# Design review: a minibinder against a cupin type-2 domain-containing protein

The target is a cupin type-2 domain-containing protein, or possibly one domain of it.

Target sequence: MIVKKVAEEPLYENPHGVEAVNLYSHPNAVIIRLTLKPGESLRRHETPTDVAFYVLEGKGVVLIGDEKKEVEKDTLIESPADIVHCWYNESNEILRVLVIKAPKPTKPSNFLEPRKQ

The 77-residue starting binder: STLEILRNFTDEELNELIKIVERQMEEVADLMEESAKTNDKENPETSDVSLDYQYWKLHRLKDDALDVLDEHAAANQ

Predicted structure:
């Protein structure tokens, strides 16, 4: 039996600049817990595999393609492969989201940051 | 900033940097493909999260170098 406590796992630096803990990483799936402080967001990006988001705590705004919705604790959001997505914590509380990638990605995420500023 | 540092480079130096960065990006992408076959606990430095971040940093560096080349080209017109 393998048991992981989030508090005992290392934090990972990431393009979003938010708290990230890698909880599970096997060929069939990757599971990450993200914590967004008030006012934090995830950068617009596409992942090469299907993703499910599950809100563990708080509420946030998720954008998937052209769709935007405020979601709260105990909500699952499906984010298909190669569709742009991002998150915003517009609240005054912590937002925690479980990120499930299935299967484990074989290539990098595509971040939609314009080259020219 | 990265842009301020890169602005001190010649176009030749910037193009050489871009070649190096592109090769490193290919190496990271190859590592991600290999890492997808294994559990990260065996190689924590090659976890998909770490490799994804490394690729993003390299891509940003390439784009910054390209932006400086564009600035130089615009200044010569």

The site on the target combines strand residues, including Ser25, His26, Val30 and Lys101, with loops around Pro15 and Arg43 and a long stretch from Lys104 to Lys116. The binder meets it with helix 2, helix 3 and the loop between them.

Structures and outcomes here are all computational: a prediction, not an assay, decides each verdict. Every change is made to the binder, and each candidate is built from and compared with the incumbent, the best design so far.

## Helix 3 and its neighbours

The first candidate changes lysine 41 to valine and aspartate 52 to phenylalanine, and its predicted bond with the target is much weaker than the incumbent's. Binder Lys41 only grazes target Ile2, whereas binder Asp52 hydrogen-bonds to the backbone and side chain of target Ser109. Phenylalanine cannot do that, making it the likelier culprit, though no reliable complex emerges to inspect.

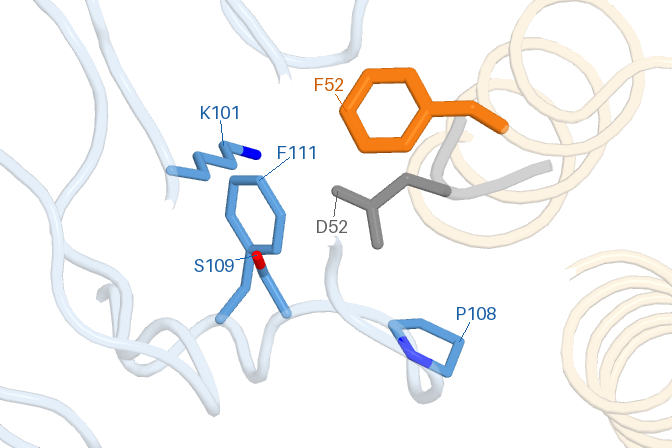
Aspartate 52 to phenylalanine near target Pro108, Ser109 and Phe111, with the old side chain gray, the new one orange and target residues blue. Only one of the repeated predictions is pictured each time, with dashes for its possible hydrogen bonds; the text counts only contacts that most of the models share.

Changing serine 50 to methionine and aspartate 70 to tryptophan likely makes a far looser binder. In the incumbent, Ser50 brushes target Tyr12 and Asp70 forms a salt bridge with target Arg115. The candidate cannot be placed with confidence, and either the lost charge or the added bulk could be responsible.

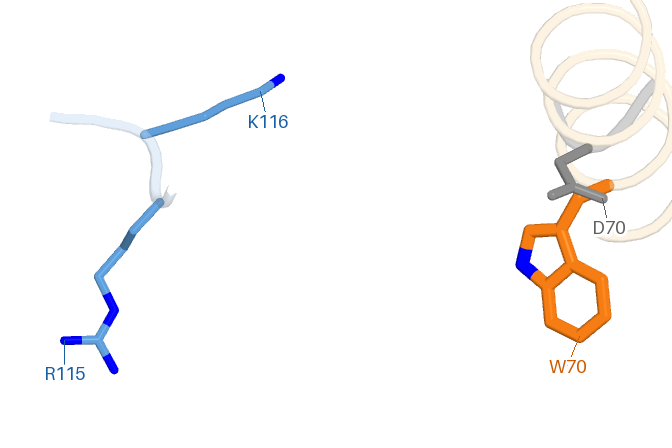
Aspartate 70 to tryptophan beside target Arg115 and Lys116.

With aspartate 48 to histidine, tyrosine 53 to arginine and arginine 60 to lysine, computed affinity turns out much lower. The incumbent's Asp48 and Arg60 pair with target Lys101 and Glu113 respectively, while its Tyr53 lies against target Glu13, Asn14 and Pro15 and hydrogen-bonds to the glutamate. No dependable model shows which disturbance matters most.

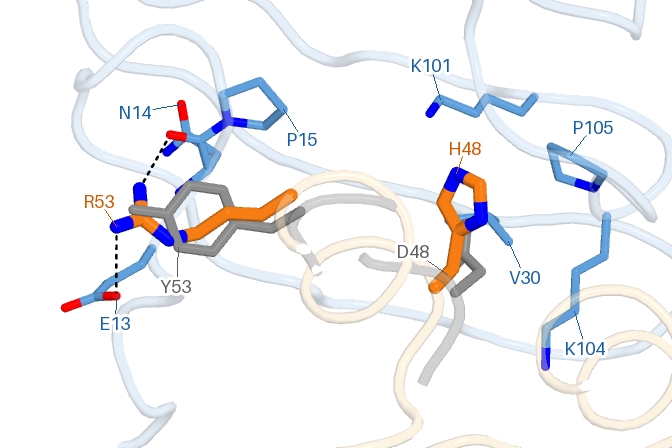
Aspartate 48 to histidine and tyrosine 53 to arginine, with target Glu13, Pro15, Val30 and Lys101.

Changing alanine 36 to aspartate, tyrosine 53 to arginine and aspartate 63 to glutamate is expected to leave a much weaker binder. Binder Ala36 originally rests on target Thr106, and binder Asp63 on target Arg115. The new arrangement is uncertain, but the recurring arginine may be a poor substitute for tyrosine's flat ring.

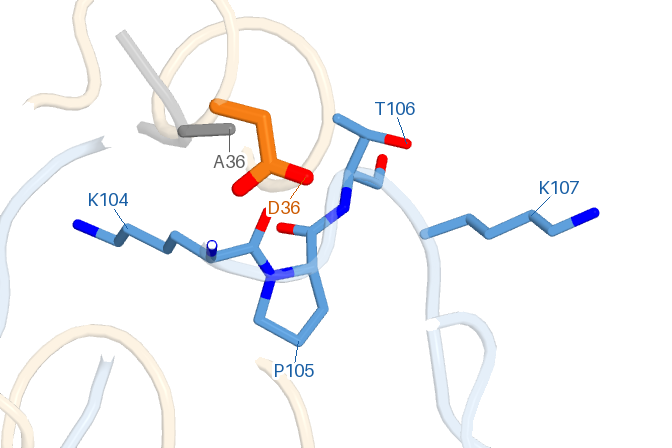
Alanine 36 to aspartate, laid onto the incumbent's pose, near target Lys104 and Thr106.

In the candidate with asparagine 39 to glutamate and tyrosine 53 to arginine, the modelled bond is again far weaker. The incumbent's Asn39 hydrogen-bonds to target His26, so both changes alter contact residues, and no convincing complex results. Arginine might in principle pair with target Glu13, but any such attraction appears insufficient here.

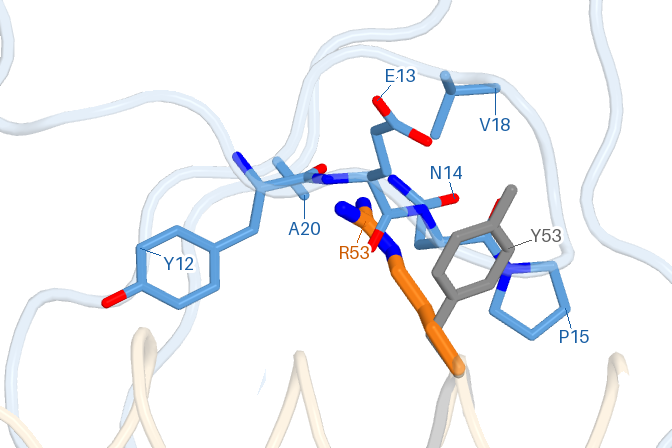
Tyrosine 53 to arginine, laid onto the incumbent's pose, beside target Glu13, Asn14 and Pro15.

Alanine 29 to glutamate with tyrosine 53 to valine is predicted to make the binder much looser. Binder Ala29 sits against target Pro108 in the incumbent. The candidate's placement is unresolved, but valine, although hydrophobic, is probably too short to cover the target loop as tyrosine does.

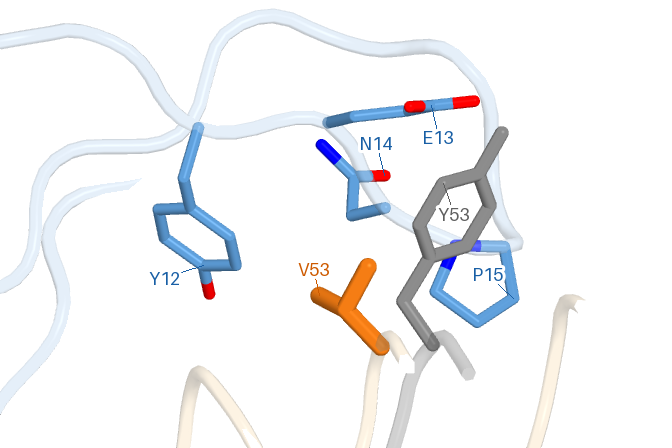
Tyrosine 53 to valine beside the target loop from Tyr12 to Pro15.

Predicted affinity following tyrosine 53 to threonine and leucine 66 to glutamate turns out far lower. The incumbent's Leu66 leans on target Arg115, while the candidate yields no trustworthy contacts. Threonine retains a hydroxyl without the ring or the reach, again suggesting that tyrosine's shape matters. The starting design remains the incumbent.

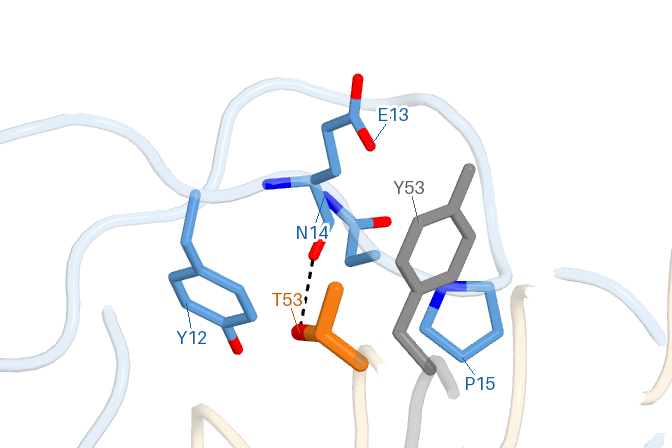
Tyrosine 53 to threonine with target Tyr12, Glu13, Asn14 and Pro15.

## The target's His26 strand and flanking loops

Changing asparagine 39 to histidine and aspartate 67 to tyrosine is expected to leave a weaker binder. Binder His39 preserves the hydrogen bond and packing with target His26. Binder Tyr67, however, gives up the salt bridge to target Arg115 and only skims target Lys116. Binder Asp63 and Leu66 also lose that arginine, and binder Trp56 loses its hydrogen bond to target Glu113. Loosening along helix 3 seems to outweigh new packing between binder Ala36 and target Lys104.

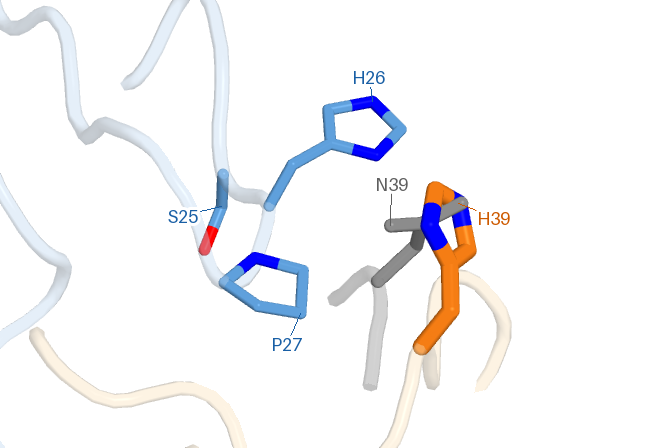
Asparagine 39 to histidine beside target Ser25, His26 and Pro27.

In the candidate with tryptophan 56 to tyrosine and leucine 66 to glutamate, the computed bond is weaker. Binder Trp56 packs against target Pro15, Arg43 and Phe111. Tyrosine keeps the proline and phenylalanine contacts and the hydrogen bond to target Glu113, but trades packing against the arginine for a hydrogen bond. Binder Glu66 adds a salt bridge and a backbone hydrogen bond with target Arg115. These polar gains may not repay the loss of the larger ring.

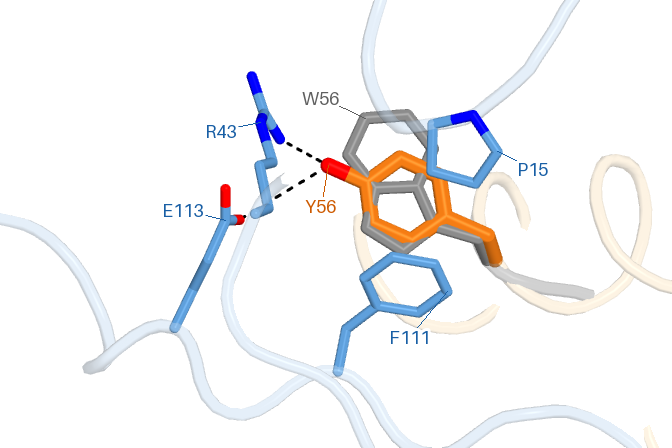
Tryptophan 56 to tyrosine among target Pro15, Arg43, Phe111 and Glu113.

Together, alanine 29 to asparagine, aspartate 40 to tyrosine and tyrosine 53 to asparagine are predicted to make a looser binder. Both asparagines keep their predecessors' packing partners, though the hydrogen bond to target Glu13 goes. Binder Tyr40 forfeits aspartate's hydrogen bonds to target Ser25 and salt bridge to target Lys104, and the backbone hydrogen bonds of binder Glu33 and Thr38 vanish too. Losing this network plausibly costs more than is gained elsewhere, including a salt bridge from binder Lys57 to target Glu13.

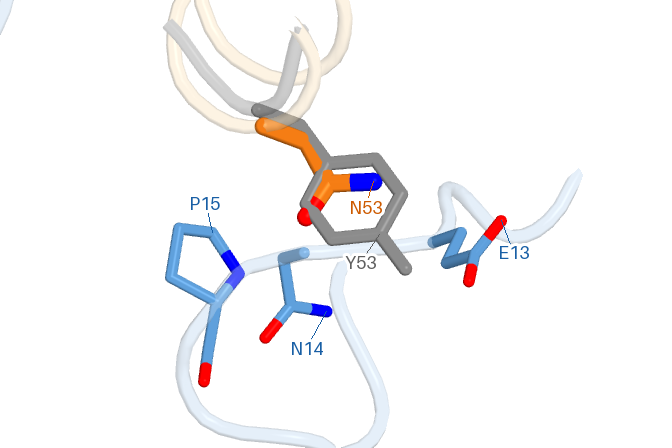
Tyrosine 53 to asparagine against target Glu13, Asn14 and Pro15.

After asparagine 39 to glycine, tryptophan 56 to tyrosine and leucine 66 to tyrosine, modelled affinity turns out much lower. No credible binding geometry emerges. Glycine removes the side chain that meets target His26 and may slacken the binder's loop, perhaps compounding the smaller ring at position 56.

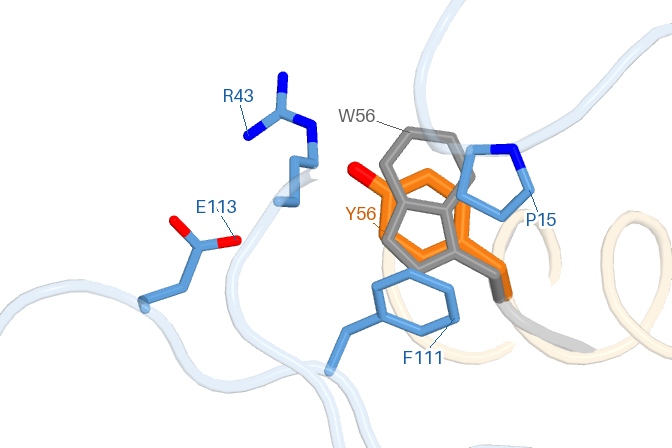
Tryptophan 56 to tyrosine, with target Pro15, Arg43 and Phe111 nearby.

Changing tryptophan 56 to alanine, arginine 60 to histidine and aspartate 63 to threonine is expected to leave a far weaker binder. The complex is too uncertain to read. Alanine presumably vacates the surface around target Phe111, while histidine, shorter and mostly neutral, is unlikely to sustain the salt bridge to target Glu113.

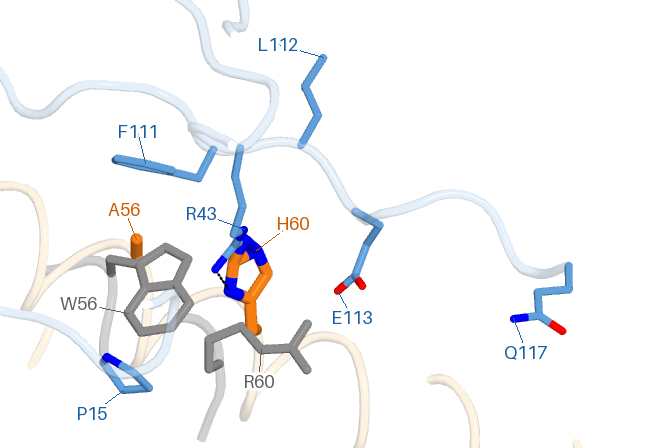
Tryptophan 56 to alanine and arginine 60 to histidine near target Pro15, Arg43, Phe111 and Glu113.

With alanine 29 to leucine, glutamate 33 to aspartate and aspartate 70 to glutamate, the predicted bond is weaker. Binder Leu29 still meets target Pro108, and binder Glu70 still pairs with target Arg115, but binder Asp33 loses the backbone hydrogen bond to target Thr106. Polar links to target Lys101 and Glu113 also disappear, suggesting a wider shift in fit. The incumbent is still the starting design.

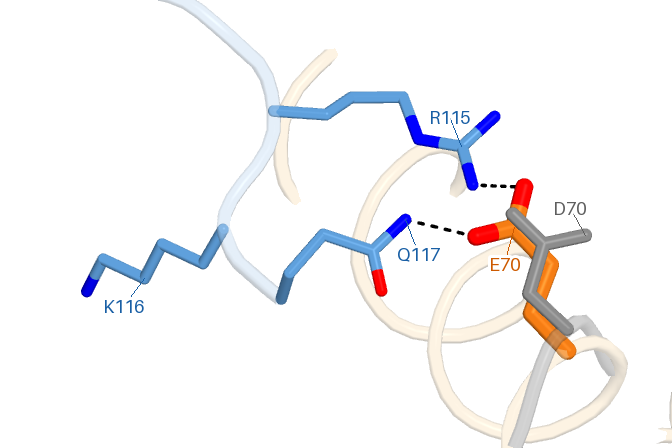
Aspartate 70 to glutamate beside target Arg115, Lys116 and Gln117.

## The binder's loop and the start of helix 3

Serine 47 to asparagine with aspartate 63 to lysine is predicted to make a much looser binder. The incumbent's Ser47 has only glancing contact with target Tyr12 and Asn22. Lysine at binder position 63 would put a positive charge beside target Arg115, so repulsion is a reasonable guess in the absence of a reliable structure.

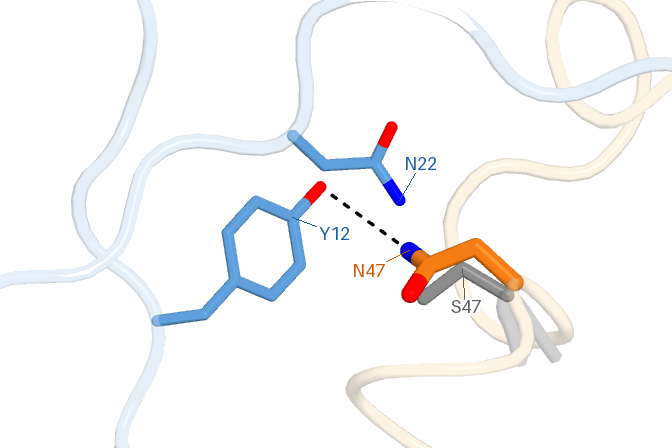
Serine 47 to asparagine near target Tyr12 and Asn22.

Computed affinity following asparagine 39 to serine, valine 49 to proline and tryptophan 56 to tyrosine turns out lower. Binder Ser39 touches target His26 without the hydrogen bond. Binder Pro49 keeps target Tyr12 and Asn22 but loses Ile32, and binder Tyr56 again swaps packing on target Arg43 for a hydrogen bond. Reduced packing is a plausible cause, and none of these changes is kept.

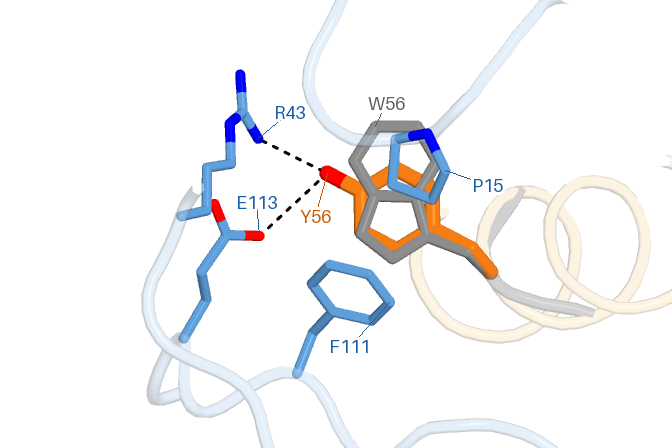
Tryptophan 56 to tyrosine facing target Pro15, Arg43, Phe111 and Glu113.

Changing isoleucine 20 to glutamate and asparagine 39 to valine is expected to leave a stronger binder. Binder position 20 makes no lasting target contact before or after, and binder Val39 rests against target His26 without asparagine's hydrogen bond. Elsewhere, binder Asp67 gains a hydrogen bond to the backbone of target Lys116, while binder Asp48 loses its salt bridge to target Lys101. These contacts do not clearly explain the gain. Both changes carry forward in the new incumbent.

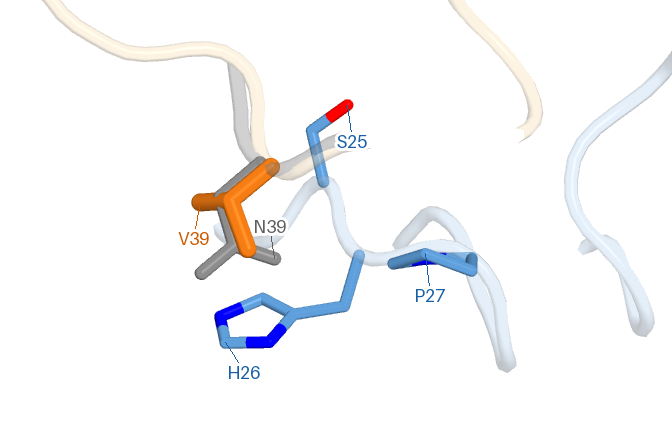
Asparagine 39 to valine beside target Ser25, His26 and Pro27.

In the candidate with alanine 29 to glutamate, aspartate 48 to tyrosine and aspartate 64 to lysine, the modelled bond is stronger than the incumbent's. Where binder Asp48 only packed against target Lys104, Tyr48 lies against target Val30, Lys101 and Pro105 and hydrogen-bonds to Lys101. Binder Glu29 retains the contact with target Pro108, position 64 has no steady partner either way, and binder Glu33 loses its backbone hydrogen bond to target Thr106. A ring with a polar tip suits this mixed patch and may explain the gain, though no candidate isolates it. All three changes are kept.

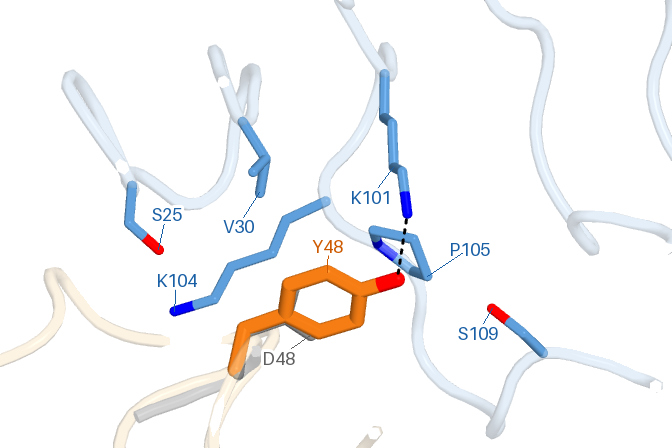
Aspartate 48 to tyrosine among target Val30, Lys101, Lys104 and Pro105.

## The whole interface

The best design combines isoleucine 20 to glutamate, alanine 29 to glutamate, asparagine 39 to valine, aspartate 48 to tyrosine and aspartate 64 to lysine. Its interface is confidently modelled, and it is predicted to bind far more strongly than the starting design.

Final sequence: STLEILRNFTDEELNELIKEVERQMEEVEDLMEESAKTVDKENPETSYVSLDYQYWKLHRLKDKALDVLDEHAAANQ

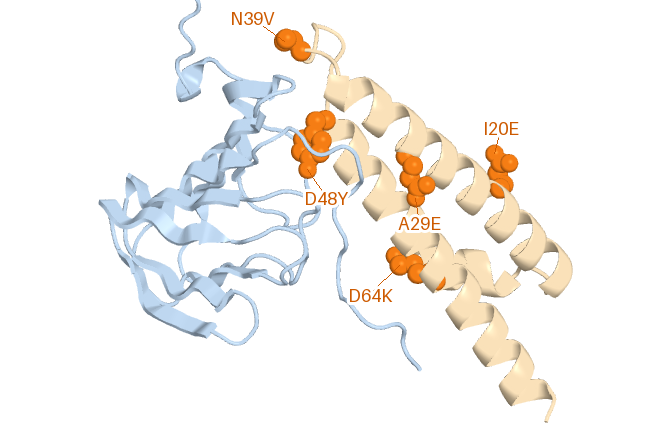
The final complex, with the target pale blue, the binder pale orange and side chains that differ from the start as orange spheres.

The predictions favor a binder with broad rings along helix 3: Tyr48 against target Val30, Lys101 and Pro105, Tyr53 across target Glu13 to Pro15, and Trp56 against target Pro15, Arg43 and Phe111. The latter two rings keep their packing in the final model without their original hydrogen bonds, suggesting that shape matters most. The binder's compact Val39 and Val49 cover target His26 and Ile32 respectively.

Around these, the predictions favor keeping the binder's polar anchors: Asp40 for target Ser25 and Lys104, Asp52 for target Ser109, Arg60 for target Glu113, and aspartates 63, 67 and 70 around target Arg115. Because changes always come in combination, each preference is an inference. On that evidence, the things to avoid are replacing the rings at binder positions 53 and 56, putting aromatics in place of the aspartates at 40, 52, 67 or 70, and bringing positive charge beside target Arg115.